The target is a WYL domain-containing protein from Bacillota.

Target sequence: MRIISKPIEMIAWFPTKNQPRPLRFRIQQPDESYQVVQVHRVQEVRKERLAGIDSFVFRCESEIDNQLQLYELKYLIRECRWLLYKM

Starting nanobody, numbered sequentially along the chain: QVQLVESGGGLVQAEGSLRLSCLVSGDISALSLMGWYRQAPGKQREFVARIIVLGQKNYADSVRGRFTISKDNSKKTLYLQMGSLQPEDTAVYYCRLVDKPEYWGQGTQVTVSS

Folding the sequences together gives this model.
Amino acid sequence: MRIISKPIEMIAWFPTKNQPRPLRFRIQQPDESYQVVQVHRVQEVRKERLAGIDSFVFRCESEIDNQLQLYELKYLIRECRWLLYKM
Amino acid sequence: QVQLVESGGGLVQAEGSLRLSCLVSGDISALSLMGWYRQAPGKQREFVARIIVLGQKNYADSVRGRFTISKDNSKKTLYLQMGSLQPEDTAVYYCRLVDKPEYWGQGTQVTVSS
Repeated sequence: MRIISKPIEMIAWFPTKNQPRPLRFRIQQPDESYQVVQVHRVQEVRKERLAGIDSFVFRCESEIDNQLQLYELKYLIRECRWLLYKM
Repeated sequence: QVQLVESGGGLVQAEGSLRLSCLVSGDISALSLMGWYRQAPGKQREFVARIIVLGQKNYADSVRGRFTISKDNSKKTLYLQMGSLQPEDTAVYYCRLVDKPEYWGQGTQVTVSS
């Protein structure tokens, strides 16, 4: 997978404890249109600290046009921001 | 920089099939949009199909179910498989790549006779 680090708009569930659960996100395309992606499965979640920045990284999969797509989402905890991290 | 070269156009009878290819040269980002547009004489260029981030495919209503877009990353080639062709599909077909600037190919003529 390649590092992208693209900011995205996320709908996520935040339980009272533990990491958030990403549900559905939206990516703006270079032509300013949007792609909506449902997060079908989170295979793995890890907490990272890089250069003092805390984040959760989610290894995800979604079925898009009958093909399985693997990607990673990152939640920057202090910034409350989501990235399409790798694809 | 980036160049797009279409091929595979030609003359085909109605209900026939063609496969268009678009060879990409140069460096492109993983977030680029790749797609096909077409322009019939005297008409505006119109959207046909595209592949967007994470491989999602979009089609114009007029071609959905008949055309299939795909790409081969190892060959840096975008394809358009056109089936059940009709005279109304006659047009010059253009490959488009949208990154920070957009790029267009030279076009390839598709002519569908009845």

All structures and outcomes here are computer predictions, with no experimental confirmation.

## Positions 33, 53 and 55

What does Leu33Ile/Val53Ile/Gly55Asn do to the starting binder?

The modelled interaction gets stronger, and this variant becomes the best design so far. In CDR2, the larger Ile53 adds packing against target Gln29, while Asn55 hydrogen-bonds to target Gln69, which glycine could not. In CDR1, Ile33 keeps target Pro30 and Asp31 but loses Gln29. No mutation can be credited individually.

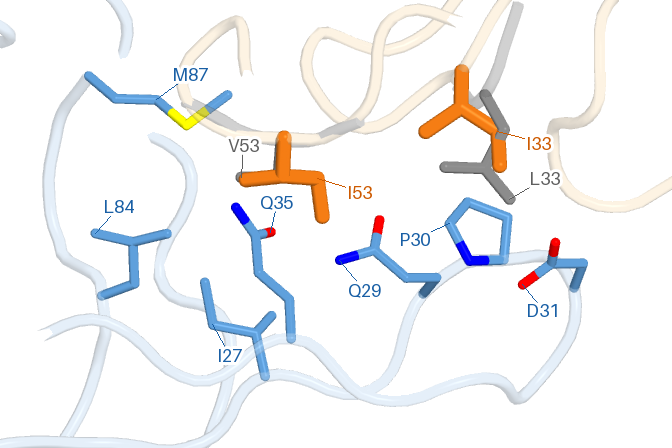
Val53Ile and Leu33Ile near target Ile27, Gln29 and Pro30, with old side chains gray, new ones orange and target residues blue. Only one of the repeated predictions is pictured each time, with dashes for its possible hydrogen bonds; some don't hold up in repeat predictions, and the text doesn't count them.

## Smaller CDR2 side chains

How does Ile53Val/Asn55Gly/Gln56Ala compare with the best design so far?

It weakens the modelled interaction. Val53 stays well engaged, but Gly55 loses the hydrogen bond to target Gln69, and Ala56 gives up bonding to target Gln35 and packing against Ile64. Either loss could contribute.

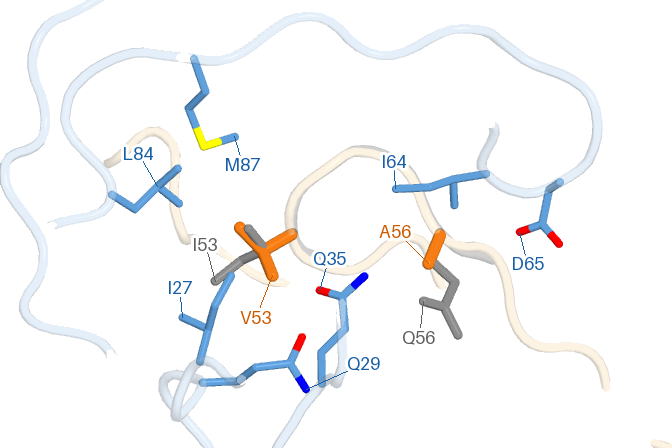
Ile53Val and Gln56Ala beside target Ile27, Gln35 and Ile64.

## Positions 28, 30 and 54

What happens with Ile28Trp/Ala30Tyr/Leu54Gln?

The modelled interaction gets much weaker, with no reliable placement of the binder. Leu54 had rested against target Val37, Ile64, Tyr71 and Met87, a hydrophobic patch that probably suits glutamine poorly. The aromatic rings may also crowd CDR1, which previously only grazed the target around Arg2.

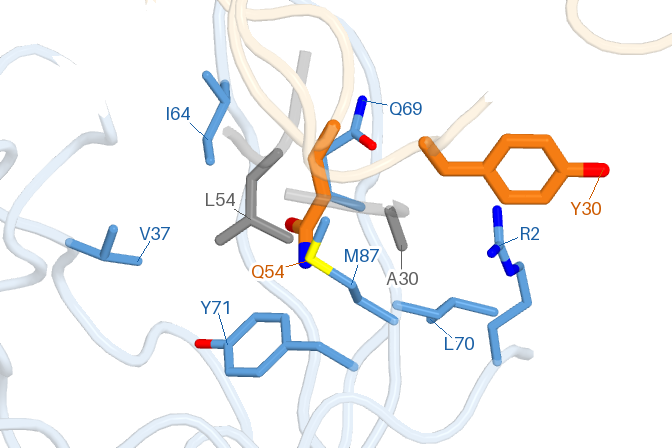
Leu54Gln and Ala30Tyr overlaid on the earlier pose, near target Arg2, Val37 and Tyr71.

## Positions 50, 53 and 54

What follows from Arg50Tyr/Ile53Leu/Leu54Met?

No dependable pose emerges, and the modelled interaction weakens sharply. Tyrosine cannot reproduce Arg50's salt bridge to target Asp31, a plausible cause. The other mutations stay hydrophobic but reshape the side chains lying against target Met87, so the blame remains uncertain.

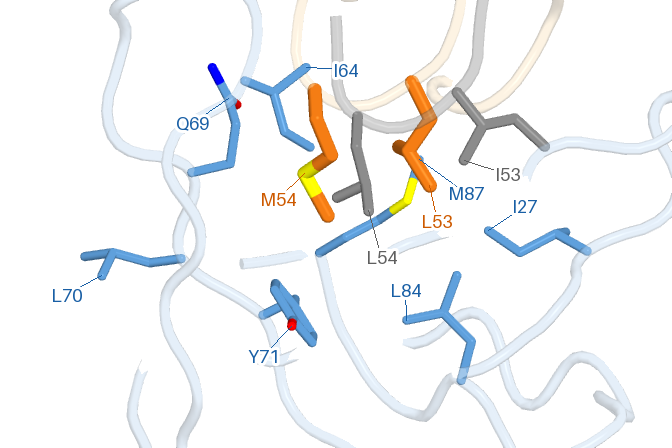
Leu54Met and Ile53Leu overlaid on the earlier pose, near target Ile27, Tyr71 and Met87.

## Position 29

What is the effect of Ser29Met in CDR1?

The modelled interaction gets weaker. Ser29 only brushed target Arg2, and methionine finds no lasting partner. Binder Ile33 gains contact with target Gln29 while binder Val98 loses target Asp31, suggesting an indirect effect on how the binder sits.

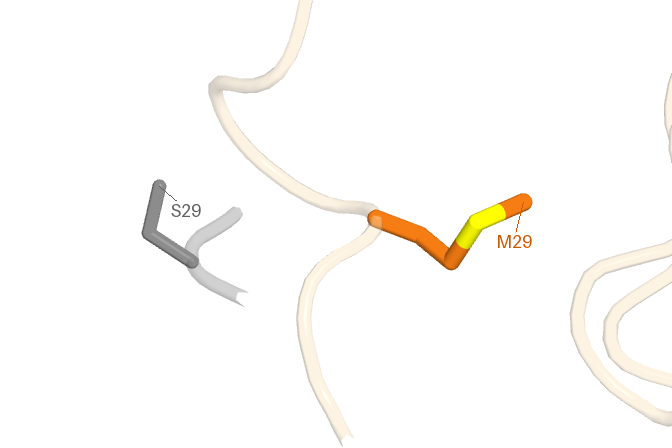
Ser29Met, with the old binder overlaid on the new pose and no target residue close enough to draw.

## Positions 33 and 53

How does Ile33Thr/Ile53Val fare?

This pair gives a weaker modelled interaction. Ile33 covered target Pro30 and Asp31, whereas the smaller, polar threonine hardly reaches Pro30. Val53 retains target Ile27 and Met87 but loses Gln29. Thinner packing at either position could explain the decline.

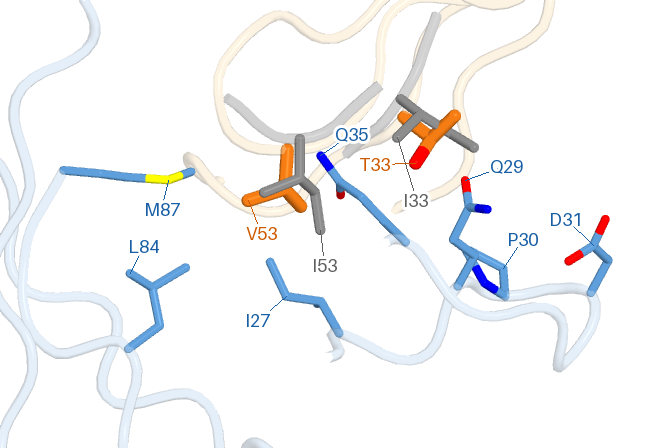
Ile53Val and Ile33Thr near target Gln29, Pro30 and Met87.

## Positions 56 and 58

What does Gln56Ala/Asn58Gln do in CDR2?

It strengthens the modelled interaction, and both mutations are kept. The contacts do not explain why: Ala56 surrenders the hydrogen bond to target Gln35 and the packing on Ile64, and neither residue at 58 holds a consistent contact here. Gln56's bond appears dispensable.

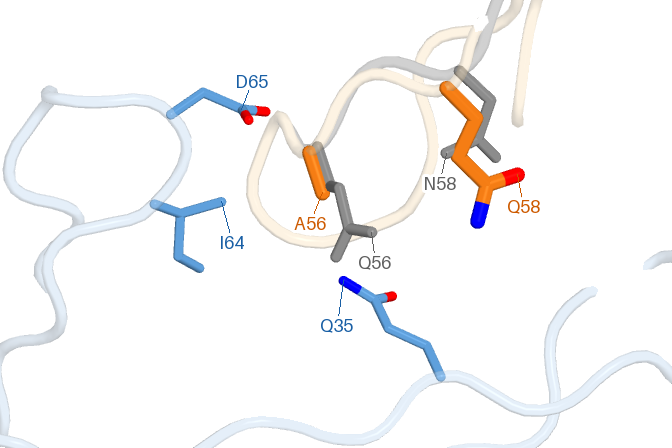
Gln56Ala and Asn58Gln with target Gln35, Ile64 and Asp65.

## Glycine at 55

What happens with Asn55Gly alone?

The modelled interaction gets weaker, although binder Arg50 and Ile53 gain hydrogen bonds. Asn55 here only skims target Asp65, Gln67 and Gln69, and glycine skims Ile64 and Asp65. Binder Val98 loses target Asp31. Direct contacts explain little, but glycine may leave the loop too flexible.

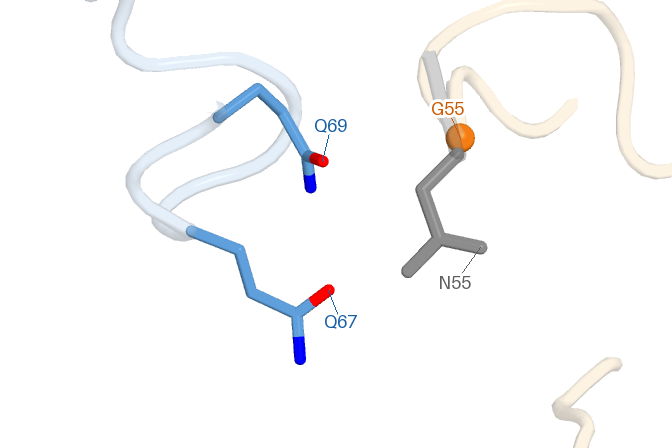
Asn55Gly beside target Gln67 and Gln69.

## Isoleucine at 55

And what about Asn55Ile?

The modelled interaction becomes far weaker, leaving no trustworthy pose. A branched, hydrophobic side chain probably fits poorly beside the polar target residues Asp65, Gln67 and Gln69. Isoleucine may also resist backbone turns that asparagine and glycine accept.

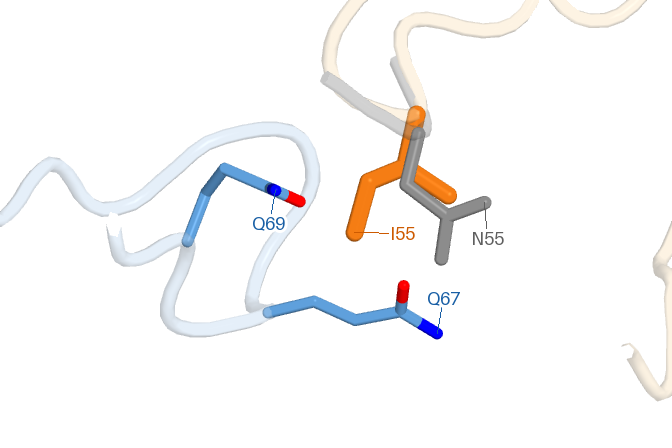
Asn55Ile beside target Gln67 and Gln69.

## Position 52

How does Ile52Thr in CDR2 change things?

The modelled interaction gets stronger, making this the best design so far. Threonine preserves the packing against target Gln29 and Gln35 and adds a hydrogen bond to Gln35, so its hydroxyl seems suited to these amides. Binder Ile53 also shifts, exchanging target Ile27 for Lys6 and moving its backbone hydrogen bond from Gln35 to Gln29.

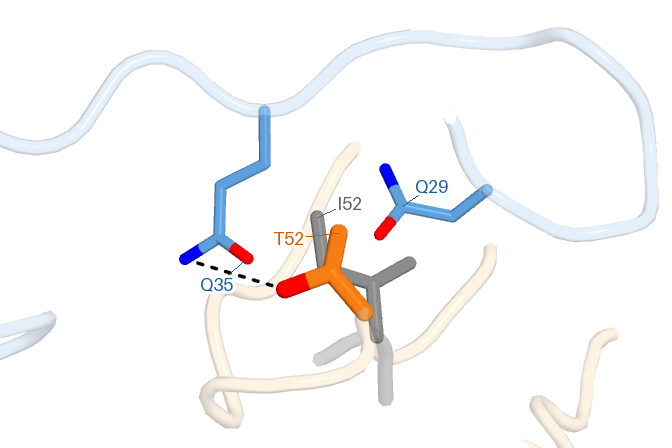
Ile52Thr with target Gln29 and Gln35.

## Position 58

What comes of Gln58Trp?

A much weaker modelled interaction results. In the best design so far, Gln58 hydrogen-bonds to the backbone of target Tyr34, whereas tryptophan makes no stable contact. Binder Thr52 and Val98 also lose packing against target Gln35 and Asp31, respectively, suggesting that the bulky ring disturbs the wider fit.

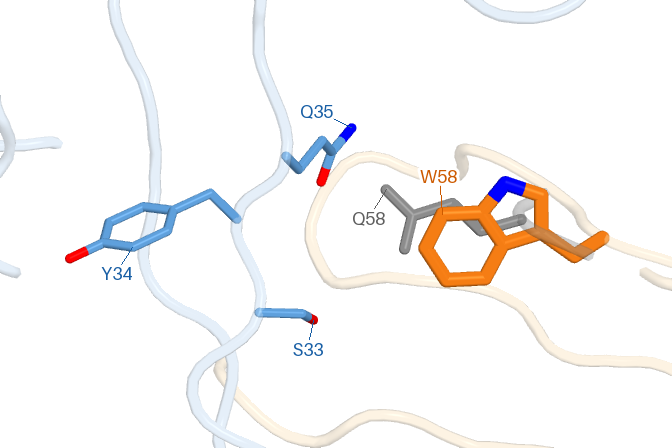
Gln58Trp near target Ser33, Tyr34 and Gln35.

## Position 33

What does restoring the original residue with Ile33Leu do?

It greatly weakens the modelled interaction. Leucine keeps target Pro30 and Asp31 but misses Gln29. Binder Leu31 leaves target Ile4 and Lys6, and binder Lys76 approaches the like-charged target Arg2. Despite some new CDR2 contacts, isoleucine's branching seems to seat this version of the binder better.

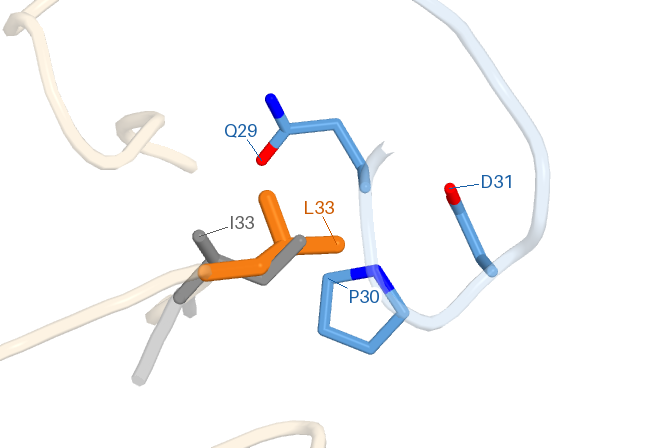
Ile33Leu with target Gln29, Pro30 and Asp31.

## Positions 30, 33, 53 and 54

How does the binder respond to Ala30Asn/Ile33Met/Ile53Gln/Leu54Thr?

The modelled interaction gets far weaker, and the pose is unresolved. Ile53 had packed against target Lys6, Gln29 and Met87, and Leu54 against Phe25, Ile27, Tyr71, Leu84 and Met87. Polar replacements probably serve this largely hydrophobic surface poorly, though the CDR1 mutations could contribute.

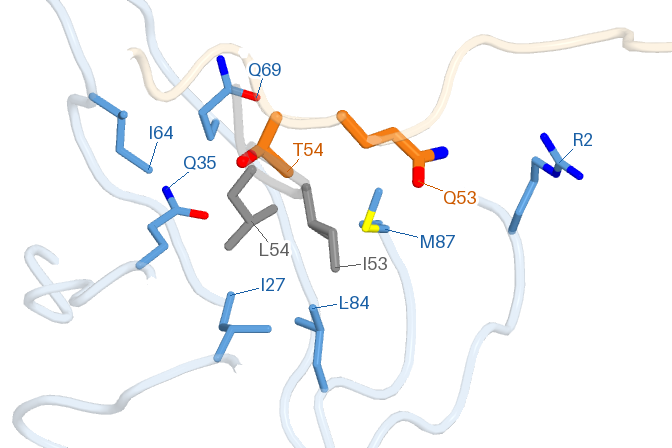
Leu54Thr and Ile53Gln overlaid on the earlier pose, near target Ile27, Leu84 and Met87.

## Positions 53 and 54

What is the result of Ile53Thr/Leu54Ile?

The modelled interaction weakens substantially. Thr53 adds a hydrogen bond to target Gln29 but loses Lys6 and Met87. Ile54 keeps target Met87, yet trades Phe25, Ile27, Tyr71 and Leu84 for Gln35, Val37 and Ile64. The new bond apparently cannot offset the lost packing.

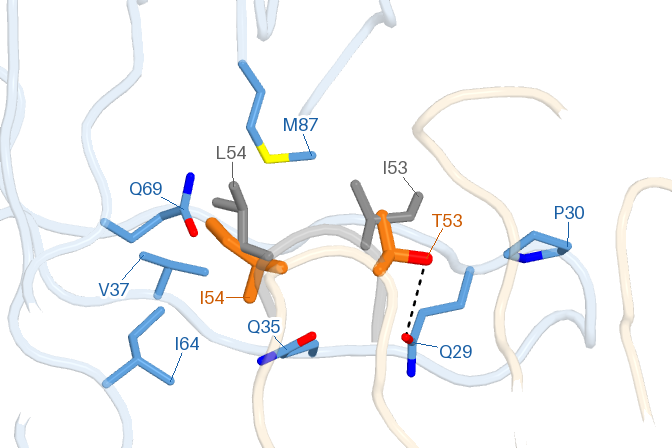
Leu54Ile and Ile53Thr near target Gln29, Val37 and Met87.

## CDR1 and CDR3

What does Leu31Val/Ser32Ala/Val98Ser/Glu102Asp do?

The modelled interaction gets stronger, and all four mutations carry forward. Val31 keeps target Ile4 but releases Lys6, and Ser98 packs on target Pro30 and Asp31 as valine did. Positions 32 and 102 have no persistent contact before or after. Binder Arg50 gains packing on target Ser33, but the contacts offer no clear explanation.

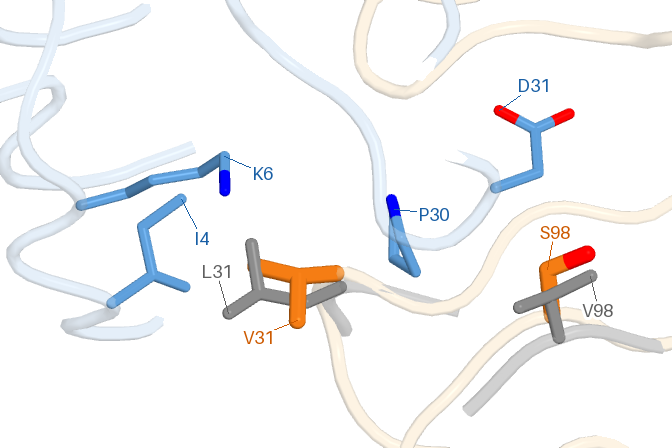
Leu31Val and Val98Ser near target Ile4, Lys6, Pro30 and Asp31.

## Positions 33 and 50

What happens with Ile33Arg/Arg50Lys?

The modelled interaction ends up much weaker. Arg33 retains only target Pro30, losing Gln29 and Asp31. Lys50 keeps the salt bridge to target Asp31 and the hydrogen bond to Ser33, but stops packing against Ser33. Binder Gln58 and Ser98 lose contacts too, so preserving the salt bridge seems insufficient.

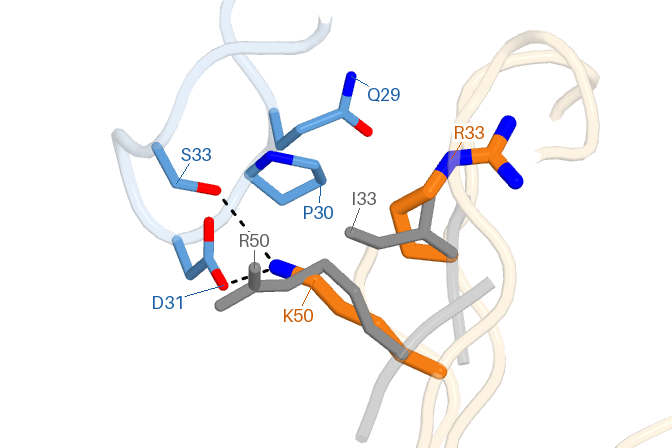
Ile33Arg and Arg50Lys with target Gln29, Pro30, Asp31 and Ser33.

## The resulting design

The best design overall is the variant that added Leu31Val/Ser32Ala/Val98Ser/Glu102Asp. Its pose is predicted with confidence, and its modelled interaction is far stronger than the starting binder's.

Final sequence: QVQLVESGGGLVQAEGSLRLSCLVSGDISAVAIMGWYRQAPGKQREFVARITILNAKQYADSVRGRFTISKDNSKKTLYLQMGSLQPEDTAVYYCRLSDKPDYWGQGTQVTVSS

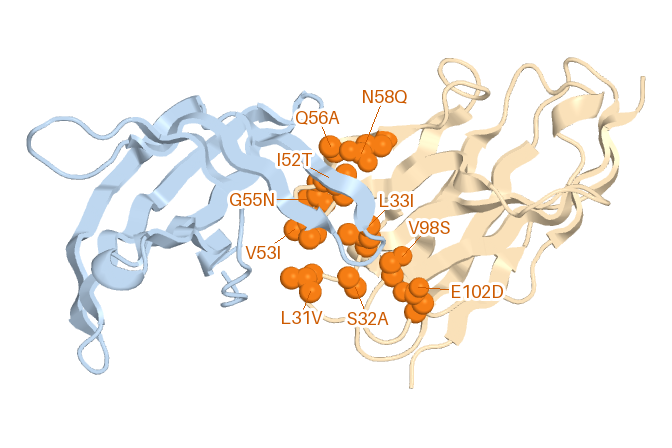
The final complex, with the target pale blue, the binder pale orange and side chains that differ from the start as orange spheres.

The predictions favor a binder whose CDR2 carries most of the interface. Hydrophobic Ile53 and Leu54 meet target Met87, with Leu54 also covering Phe25, Ile27, Val37 and Tyr71. Polar side chains surround them: Thr52 for target Gln35, Asn55 for Gln69, Gln58 for the Tyr34 backbone, and positively charged Arg50 for Asp31 and Ser33. Binder Lys57 adds a backbone hydrogen bond to target Asp65.

Outside CDR2, the predictions favor branched Ile33 against target Gln29, Pro30 and Asp31, while small side chains suffice at binder positions 31 and 98. They disfavor methionine at 29, leucine at 33, glycine or isoleucine at 55, and tryptophan at 58. Polar residues at 53 or 54 and replacements for Arg50 also look best avoided, although these were tested only alongside other mutations.